# Fitting a minibinder to a Rap1a/Tai family immunity protein

How do you grip a surface that offers few charges to pair with? This site, on a Rap1a/Tai family immunity protein from *Azovibrio restrictus*, is largely helical and nonpolar. Glycines and alanines lie among bulkier aliphatic and aromatic residues, with a scattering of polar groups. A binder has to cover this uneven surface without colliding with it or burying polar atoms that have no partner.

The target sequence, which may be one domain of the protein: MDVRHFLLTCLCALPLAVQAYSGPELQEDCLAAEQLLTGQKSTDIFHSVKSSRCLTYLDGFLDGYGIGDRLADKVGVRLNAFCAPRGQEDRIRLVRAVLAYLDRQPPFPKDSEIGAAQVVGAAFSKAFACKE

The starting design, a 94-residue minibinder: GKKKMTMKEAIENEETLSKYAELILEAGDTIDNPALKAGKKAFSKDQLKKVMKAYYNGDLNIKLPDEVKDMPFFDSLGESFYLASGKKPPFFKQ

Predicted structure:
Amino acid sequence: MDVRHFLLTCLCALPLAVQAYSGPELQEDCLAAEQLLTGQKSTDIFHSVKSSRCLTYLDGFLDGYGIGDRLADKVGVRLNAFCAPRGQEDRIRLVRAVLAYLDRQPPFPKDSEIGAAQVVGAAFSKAFACKE
Amino acid sequence: GKKKMTMKEAIENEETLSKYAELILEAGDTIDNPALKAGKKAFSKDQLKKVMKAYYNGDLNIKLPDEVKDMPFFDSLGESFYLASGKKPPFFKQ
């Protein structure tokens, strides 16, 4: 194994392995997703990737919550944090809940440490309160 | 009727929290979900309980194991603990 190849490979890999999905990235991606779901046109060459990242993240977030709540039920616990809709026609409602929540907040600070999960959780809690 | 425990009550009940964490990890063998499979490999029961308690207490900087850190599943579960506690959602800082 050539030491030069090893060092070059390690250098190239390290910066890419540290990224976590952030609140600012989610905001940008969900703006693209809203445009996509409402038929608006975009000149951004990354529009499809951004839209997919938002939608996939929201789906995975709700999958985690749903499975977590189902398993909690088996031990007599209800999470009751939010009751978000899951239909295909409801995807725009999820995206808009995120964007509406962010519209009511100050802009993200430079180098924000706020993650996408914190944004989505707060947005869904506000938009989709569970009924009694 | 059957009254379900709140997350606040569950976090304070070590037996219930342990059973819940165990079920989540066992689901990695029974539910066809990549995050659950990764979670079974990445967490011990005690580590998962520690993460759940940290989320409930509002730790915004929780570091998940590398195998699950890019998956929203455990982030969503963690944020649900925080929100279900009745605490206000964290706000962005200026």

Every structure and binding effect described here is a computed prediction, not a measurement. Each mutant is made from the running best, initially the starting design, and compared with it. An edit is carried forward only if its mutant comes out ahead.

## 1. E79V

Q: What happens when E79V replaces a glutamate in the binder's helix 5 with valine?

A: Computed binding stays about level. Glu79 lies against the target's Ala117 and Gln118, while Val79 keeps Ala117 and exchanges Gln118 for Gly121. A nonpolar side chain seems a natural match for alanine and glycine, but this short, branched one brings no clear benefit.

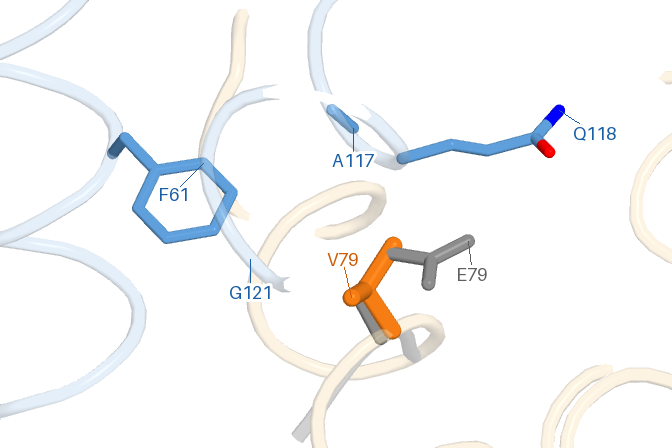
E79V, with the old side chain in gray, the new one in orange, and target residues Phe61, Ala117, Gln118 and Gly121 in blue. Throughout, dashed lines are the polar contacts of just the one model drawn; a bond that most other predictions lack is treated as absent in the text.

## 2. F92A

Q: F92A cuts a phenylalanine in the binder's C-terminal loop down to alanine. What follows?

A: The mutant roughly matches the running best in silico. Phe92 touches the target's Tyr101 and Gln105, whereas Ala92 has no lasting partner on the target. Since the ring can go at no evident cost, its contacts probably contribute little.

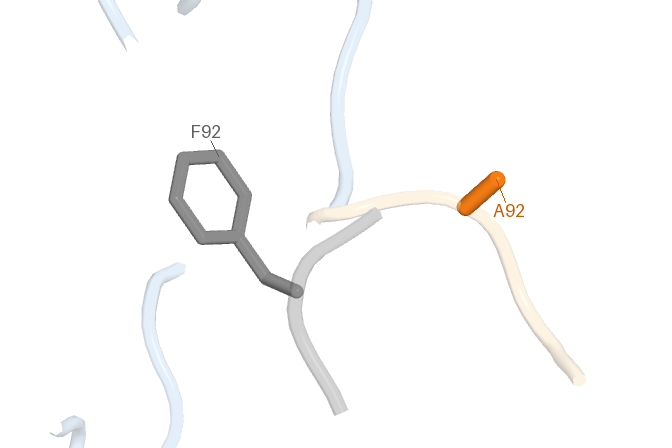
F92A, with the old binder laid onto the new pose and no target residue close enough to draw.

## 3. F92Y

Q: What does F92Y do by adding a hydroxyl to that ring?

A: Predicted binding is about the same. Tyr92 retains the target's Tyr101 and meets Phe108 and Ile114 in place of Gln105. These neighbors are more hydrophobic, yet the exchange earns no advantage.

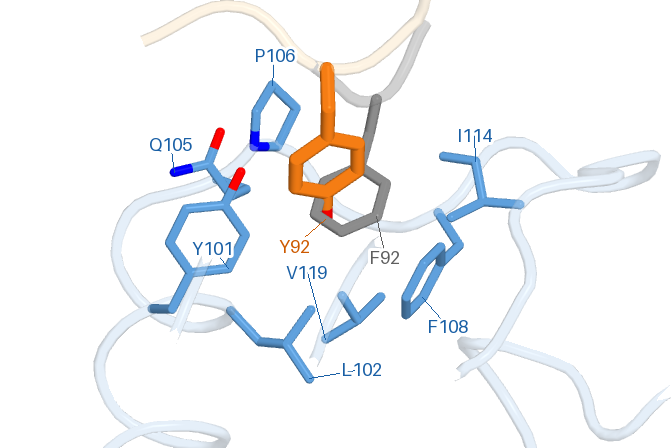
F92Y among target residues including Tyr101, Gln105, Phe108 and Ile114.

## 4. E79M

Q: How does E79M, which puts methionine into helix 5, fare?

A: It outperforms the starting design in silico and becomes the running best. Met79 touches the target's Ala117 and Gln118, just as glutamate does, while the binder's Lys4 loses contact with target Val77.

Removing the charge cannot be the whole explanation, because valine does that too. A plausible reading is that methionine, being long and flexible as well as nonpolar, molds to this surface without the cost of stripping water from a carboxylate.

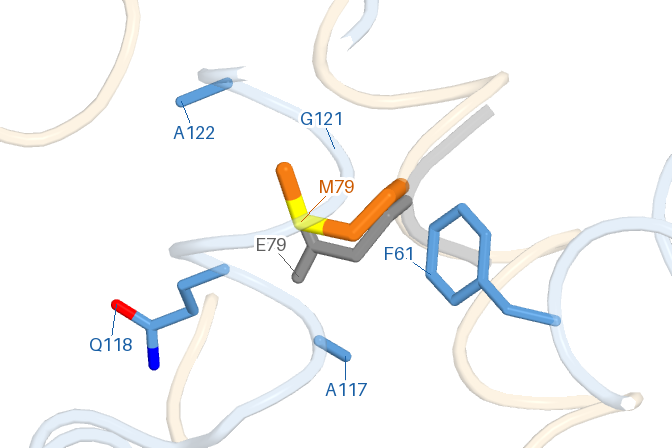
E79M beside target residues Phe61, Ala117, Gln118, Gly121 and Ala122.

## 5. S80F

Q: Next door in helix 5, S80F exchanges serine for phenylalanine. What is the effect?

A: Computed binding goes down, and serine stays. Ser80 rests against the target's Tyr65. Phe80 keeps that contact and adds target Leu79, but the binder's Asn33 parts from target Ile67. The ring may be too bulky to fit without shifting the binder elsewhere.

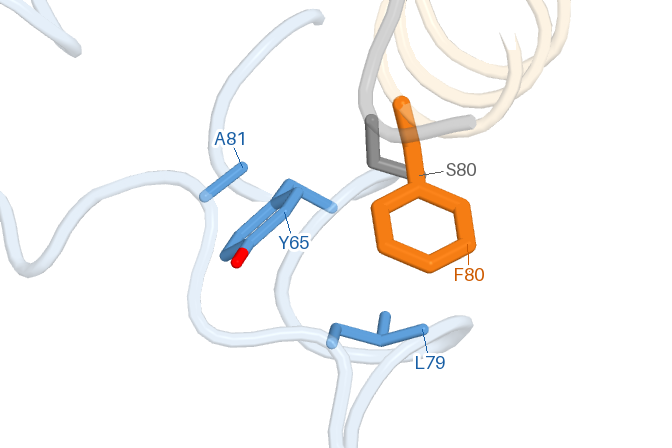
S80F with target residues Tyr65, Leu79 and Ala81.

## 6. F73M

Q: What comes of F73M, which trades a ring in helix 5 for a flexible chain?

A: There is little change in predicted binding. Both side chains cover the target's Gly64 and Ile67, although in the mutant the binder's Ile31 and Asn33 no longer reach Ile67. Glycine leaves room on a helix surface, and either large nonpolar residue appears able to fill it.

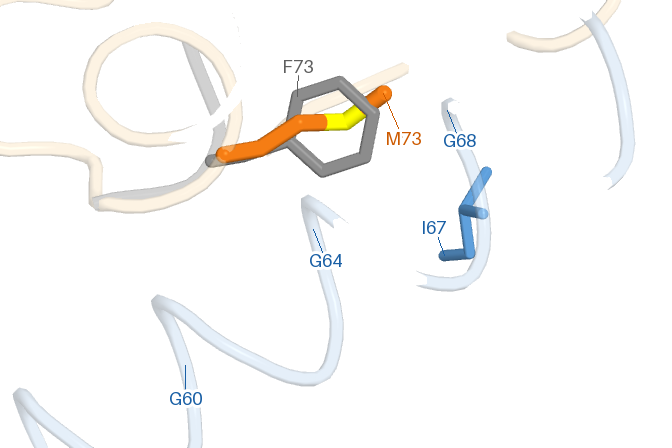
F73M near target residues Gly60, Gly64, Ile67 and Gly68.

## 7. L60F

Q: L60F replaces a leucine in a binder loop with phenylalanine. How does it compare?

A: It comes out about even in silico. Either residue leans on the target's Gln118. Elsewhere, binder Phe73 gains target Asp63 and binder Phe81 gains target Leu79, while binder Met5 loses target Val77. The ring seems to do much the same job as leucine.

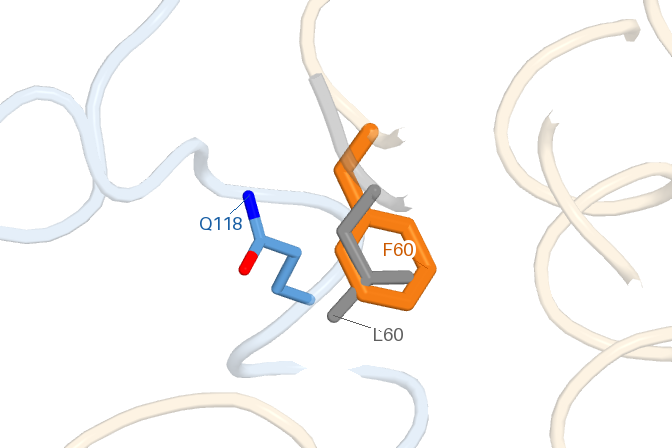
L60F next to the target's Gln118.

## 8. K19I

Q: What if K19I turns a lysine in the binder's helix 2 into isoleucine?

A: Computed binding hardly moves. Lys19 only grazes the target's Val75, and Ile19 makes a fuller nonpolar contact with it. However, the backbone hydrogen bond between binder Met5 and target Arg78 disappears, so the gain and loss may cancel.

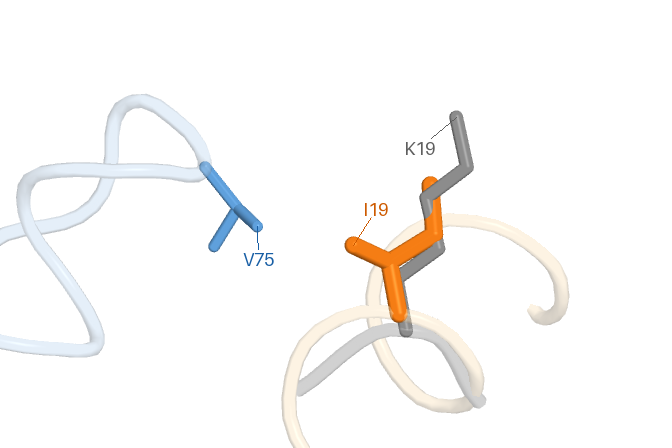
K19I alongside the target's Val75.

## 9. M7V

Q: M7V puts valine in place of a methionine in the binder's helix 1. What results?

A: The edit is predicted to strengthen binding, and it joins E79M in the running best. Met7 contacts the target's Val77, whereas Val7 contacts Leu79 in the same loop. Binder Lys4 regains target Val77 and binder Leu23 picks up target Leu71, while binder Thr16 and Leu36 lose target Val75 and Ile67, respectively.

Compact valine may let this end of the binder sit more comfortably against the nonpolar loop, though the mixed changes leave the cause uncertain.

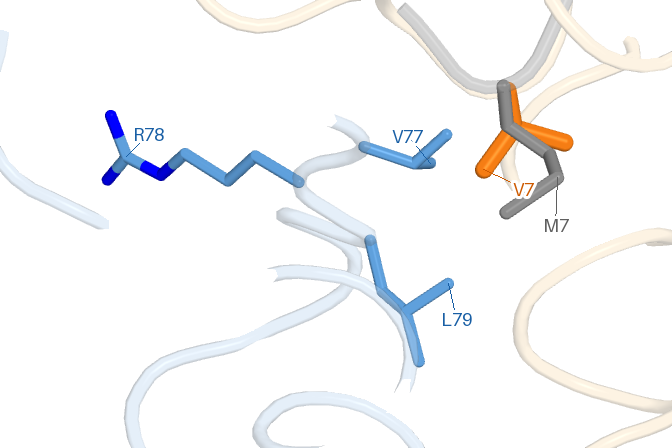
M7V with target residues Val77, Arg78 and Leu79.

## 10. G78K

Q: How does the design respond to G78K, a change from glycine to lysine in helix 5?

A: Computed binding goes up, so the running best now carries E79M, M7V and G78K. Neither Gly78 nor Lys78 consistently touches the target. Elsewhere, binder Leu36, Asp75 and Phe92 gain target Ile67, Phe61 and Phe108, respectively. Binder Leu23 leaves target Leu71, and target Phe61 loses both its contact with binder Pro72 and its backbone hydrogen bond to binder Ser76.

These exchanges do not explain the result. Lysine favors helices far more than glycine does, so it may help indirectly by steadying helix 5.

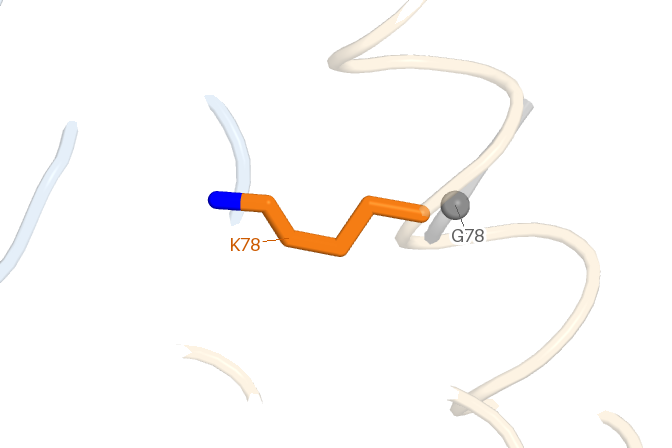
G78K, with no target residue near enough to be shown.

## 11. F92S

Q: What does F92S, which makes this loop residue small and polar, do?

A: The mutant is roughly on a par with the running best in silico. Phe92 now lies against the target's Gln105, Pro106, Phe108 and Ile114, and Ser92 holds on to none of them. As with alanine, the ring appears dispensable despite its apparent fit.

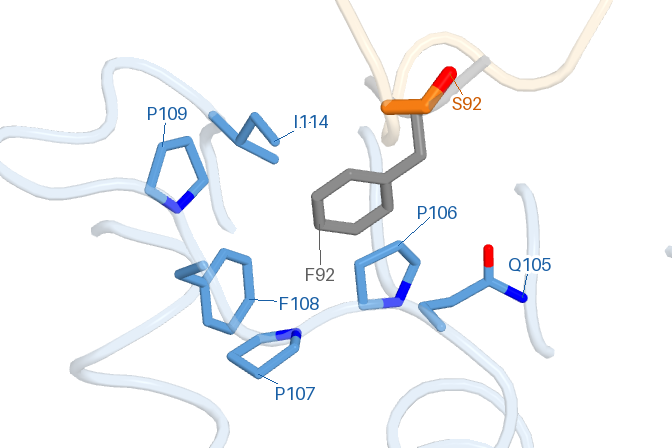
F92S near target residues including Gln105, Pro106, Phe108 and Ile114.

## 12. F91Y

Q: F91Y adds a hydroxyl to the neighboring phenylalanine in the binder's loop. What happens?

A: Predicted binding holds about steady. Phe91 nestles among the target's Tyr101, Ile114, Gln118 and Val119, while Tyr91 contacts Gln105 instead. Leaving that patch carries no clear penalty, which suggests that this ring is not an anchor either.

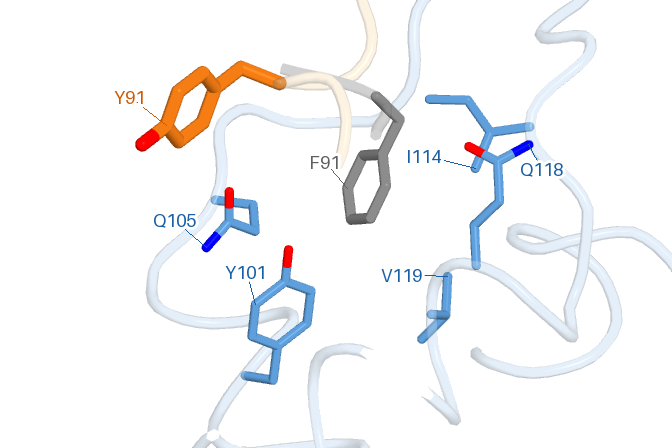
F91Y with target residues Tyr101, Gln105, Ile114, Gln118 and Val119.

## 13. S76I

Q: What is the effect of S76I, which replaces a serine in helix 5 with isoleucine?

A: The mutant underperforms in silico and is set aside. Ser76 fits against the target's Phe61 and Tyr65 and hydrogen-bonds to the Tyr65 backbone. Ile76 touches both residues plus Gly64, but has no hydroxyl to make that bond.

Binder Pro72 also loses target Tyr57 and Gly60, and binder Leu36 loses target Ile67. New contacts from binder Leu23, Phe73 and Phe92 do not make up the difference. The missing bond and the added bulk may both contribute.

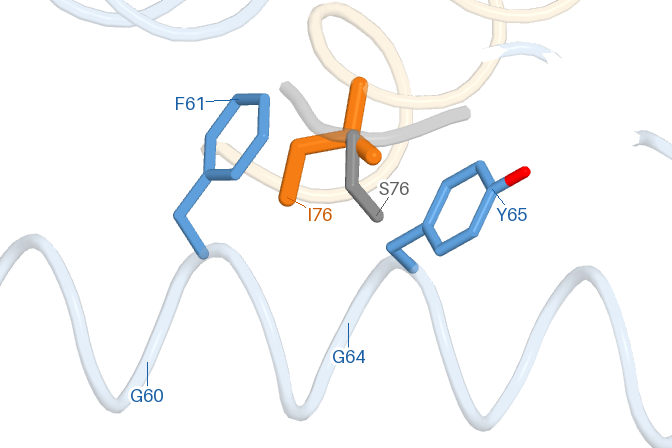
S76I against target residues Gly60, Phe61, Gly64 and Tyr65.

## 14. K4L

Q: K4L swaps lysine for leucine in the binder's N-terminal loop. How does it fare?

A: Computed binding is essentially unchanged. Leu4 gives up lysine's salt bridge to the target's Asp73 but still lies along Gly76, Val77 and Arg78, and binder Leu23 gains target Val75. Salt bridges that compete with water often contribute little, which may be the case here.

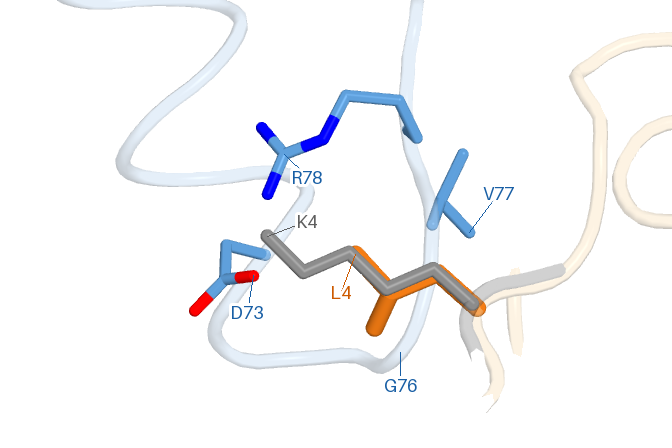
K4L beside target residues Asp73, Gly76, Val77 and Arg78.

## 15. L60A

Q: What follows when L60A shortens the binder's loop leucine to alanine?

A: The edit is predicted to weaken binding, so leucine remains. Leu60 rests on the target's Gln118, which Ala60 scarcely reaches. Given that phenylalanine is tolerated, this position seems to need nonpolar bulk, either to cover the glutamine or to support the binder's own loop.

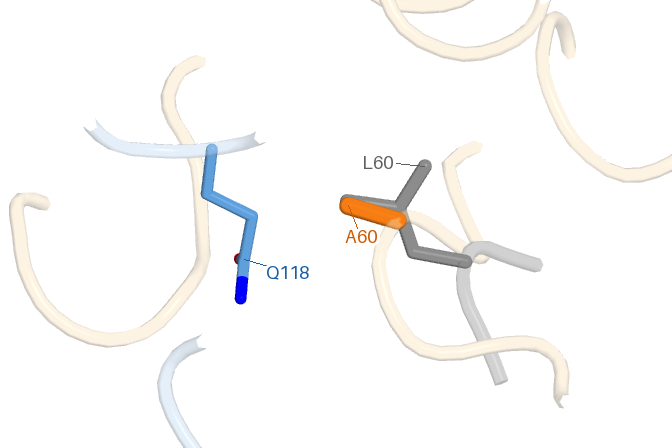
L60A with the target's Gln118.

## 16. F91L

Q: How does F91L, an aromatic-to-aliphatic edit in the C-terminal loop, compare?

A: The two designs perform similarly in silico. Leu91 keeps the target's Ile114 but lets go of Tyr101, Gln118 and Val119, while binder Leu23 gains target Val75. An aromatic ring is apparently optional here.

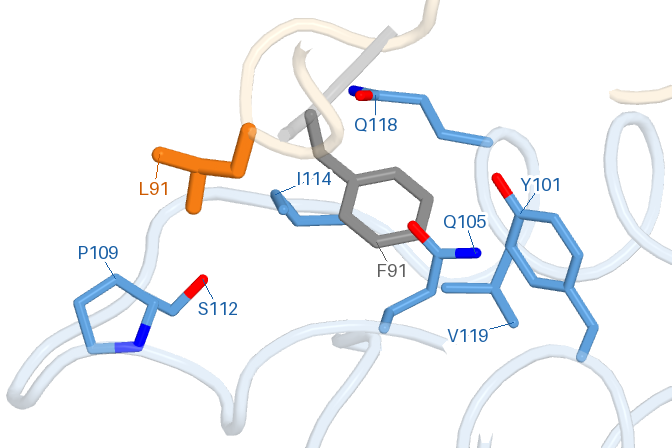
F91L among target residues including Tyr101, Ile114, Gln118 and Val119.

## 17. F91M

Q: What about F91M, with methionine at the same position?

A: No clear shift appears in computed binding. Met91 preserves phenylalanine's contacts with the target's Tyr101, Ile114 and Val119, dropping Gln118. Tyrosine, leucine and methionine each sit differently yet fare alike, suggesting a permissive position.

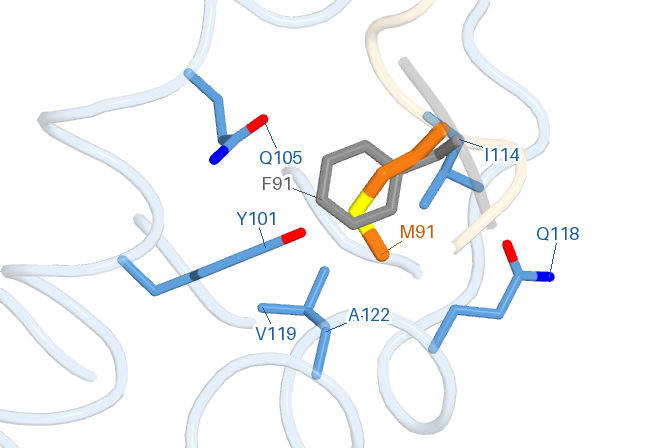
F91M near target residues including Tyr101, Ile114, Gln118 and Val119.

## 18. L23Q

Q: L23Q introduces a polar glutamine into helix 2. What does it change?

A: Predicted binding remains much as it is. Leu23 touches the target's Lys74, and Gln23 reaches both Lys74 and Leu71. Glutamine can plausibly supply contact through its methylene groups while leaving its amide in water.

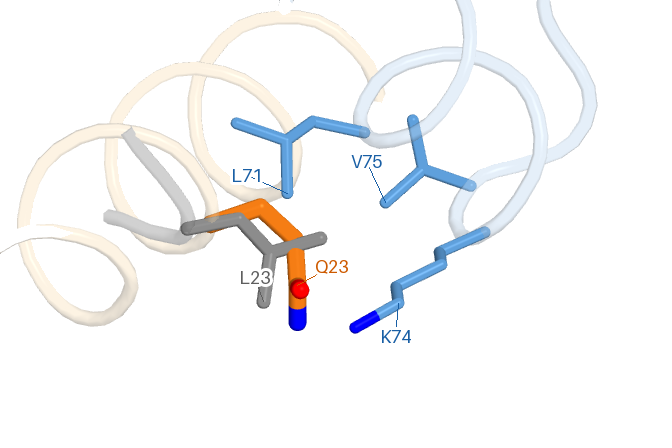
L23Q alongside target residues Leu71, Lys74 and Val75.

## 19. A27L

Q: One turn along helix 2, A27L enlarges alanine to leucine. What results?

A: Computed binding goes down, and the edit is not kept. Ala27 just brushes the target's Leu71. Leu27 engages it more fully, but the binder's Ile31, Asn33 and Leu36 all lose target Ile67. The larger side chain may act as a wedge, lifting the adjoining stretch of binder away.

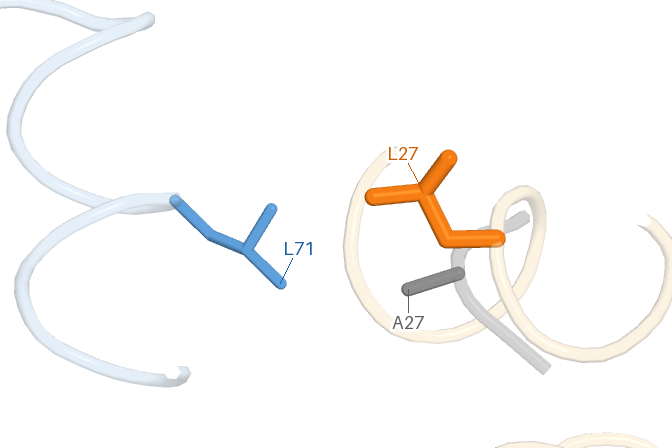
A27L next to the target's Leu71.

## The overall best design

The overall best carries M7V, G78K and E79M. It outperforms the starting design in silico by a large margin, and its interface is predicted with confidence.

Its sequence: GKKKMTVKEAIENEETLSKYAELILEAGDTIDNPALKAGKKAFSKDQLKKVMKAYYNGDLNIKLPDEVKDMPFFDSLKMSFYLASGKKPPFFKQ

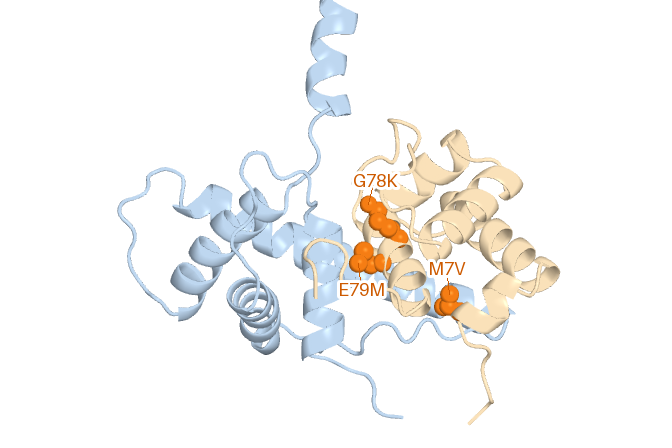
The whole final complex, with the target in pale blue, the binder in pale orange, and side chains that differ from the start as orange spheres.

## What this target wants from a binder

The predictions favor a closely seated helix 5 across the target's Tyr57 to Ile67 and Ala117 to Gly121 surfaces. On the binder, that means a large nonpolar residue at 73, a small hydrogen-bonding serine at 76, methionine over glutamate or valine at 79, and serine over phenylalanine at 80. Lysine is preferred to glycine at 78, perhaps for helix stability.

Around that helix, the models favor compact valine at binder position 7, alanine at 27, and leucine or phenylalanine at 60. Binder Met5 and Tyr20 hydrogen-bond to the target's backbone, although no mutant tests their importance. Binder positions 4, 19, 23, 91 and 92 accept the substitutions tried without clear gain or loss.

The predictions argue against trimming binder position 60 to alanine and against bulky hydrophobic residues at 27, 76 or 80. Each of those enlargements gains contact locally while the binder loses contact with target Ile67. Such a loss is tolerated with F73M, so it is only a warning sign, but added bulk is best judged by how the whole binder sits.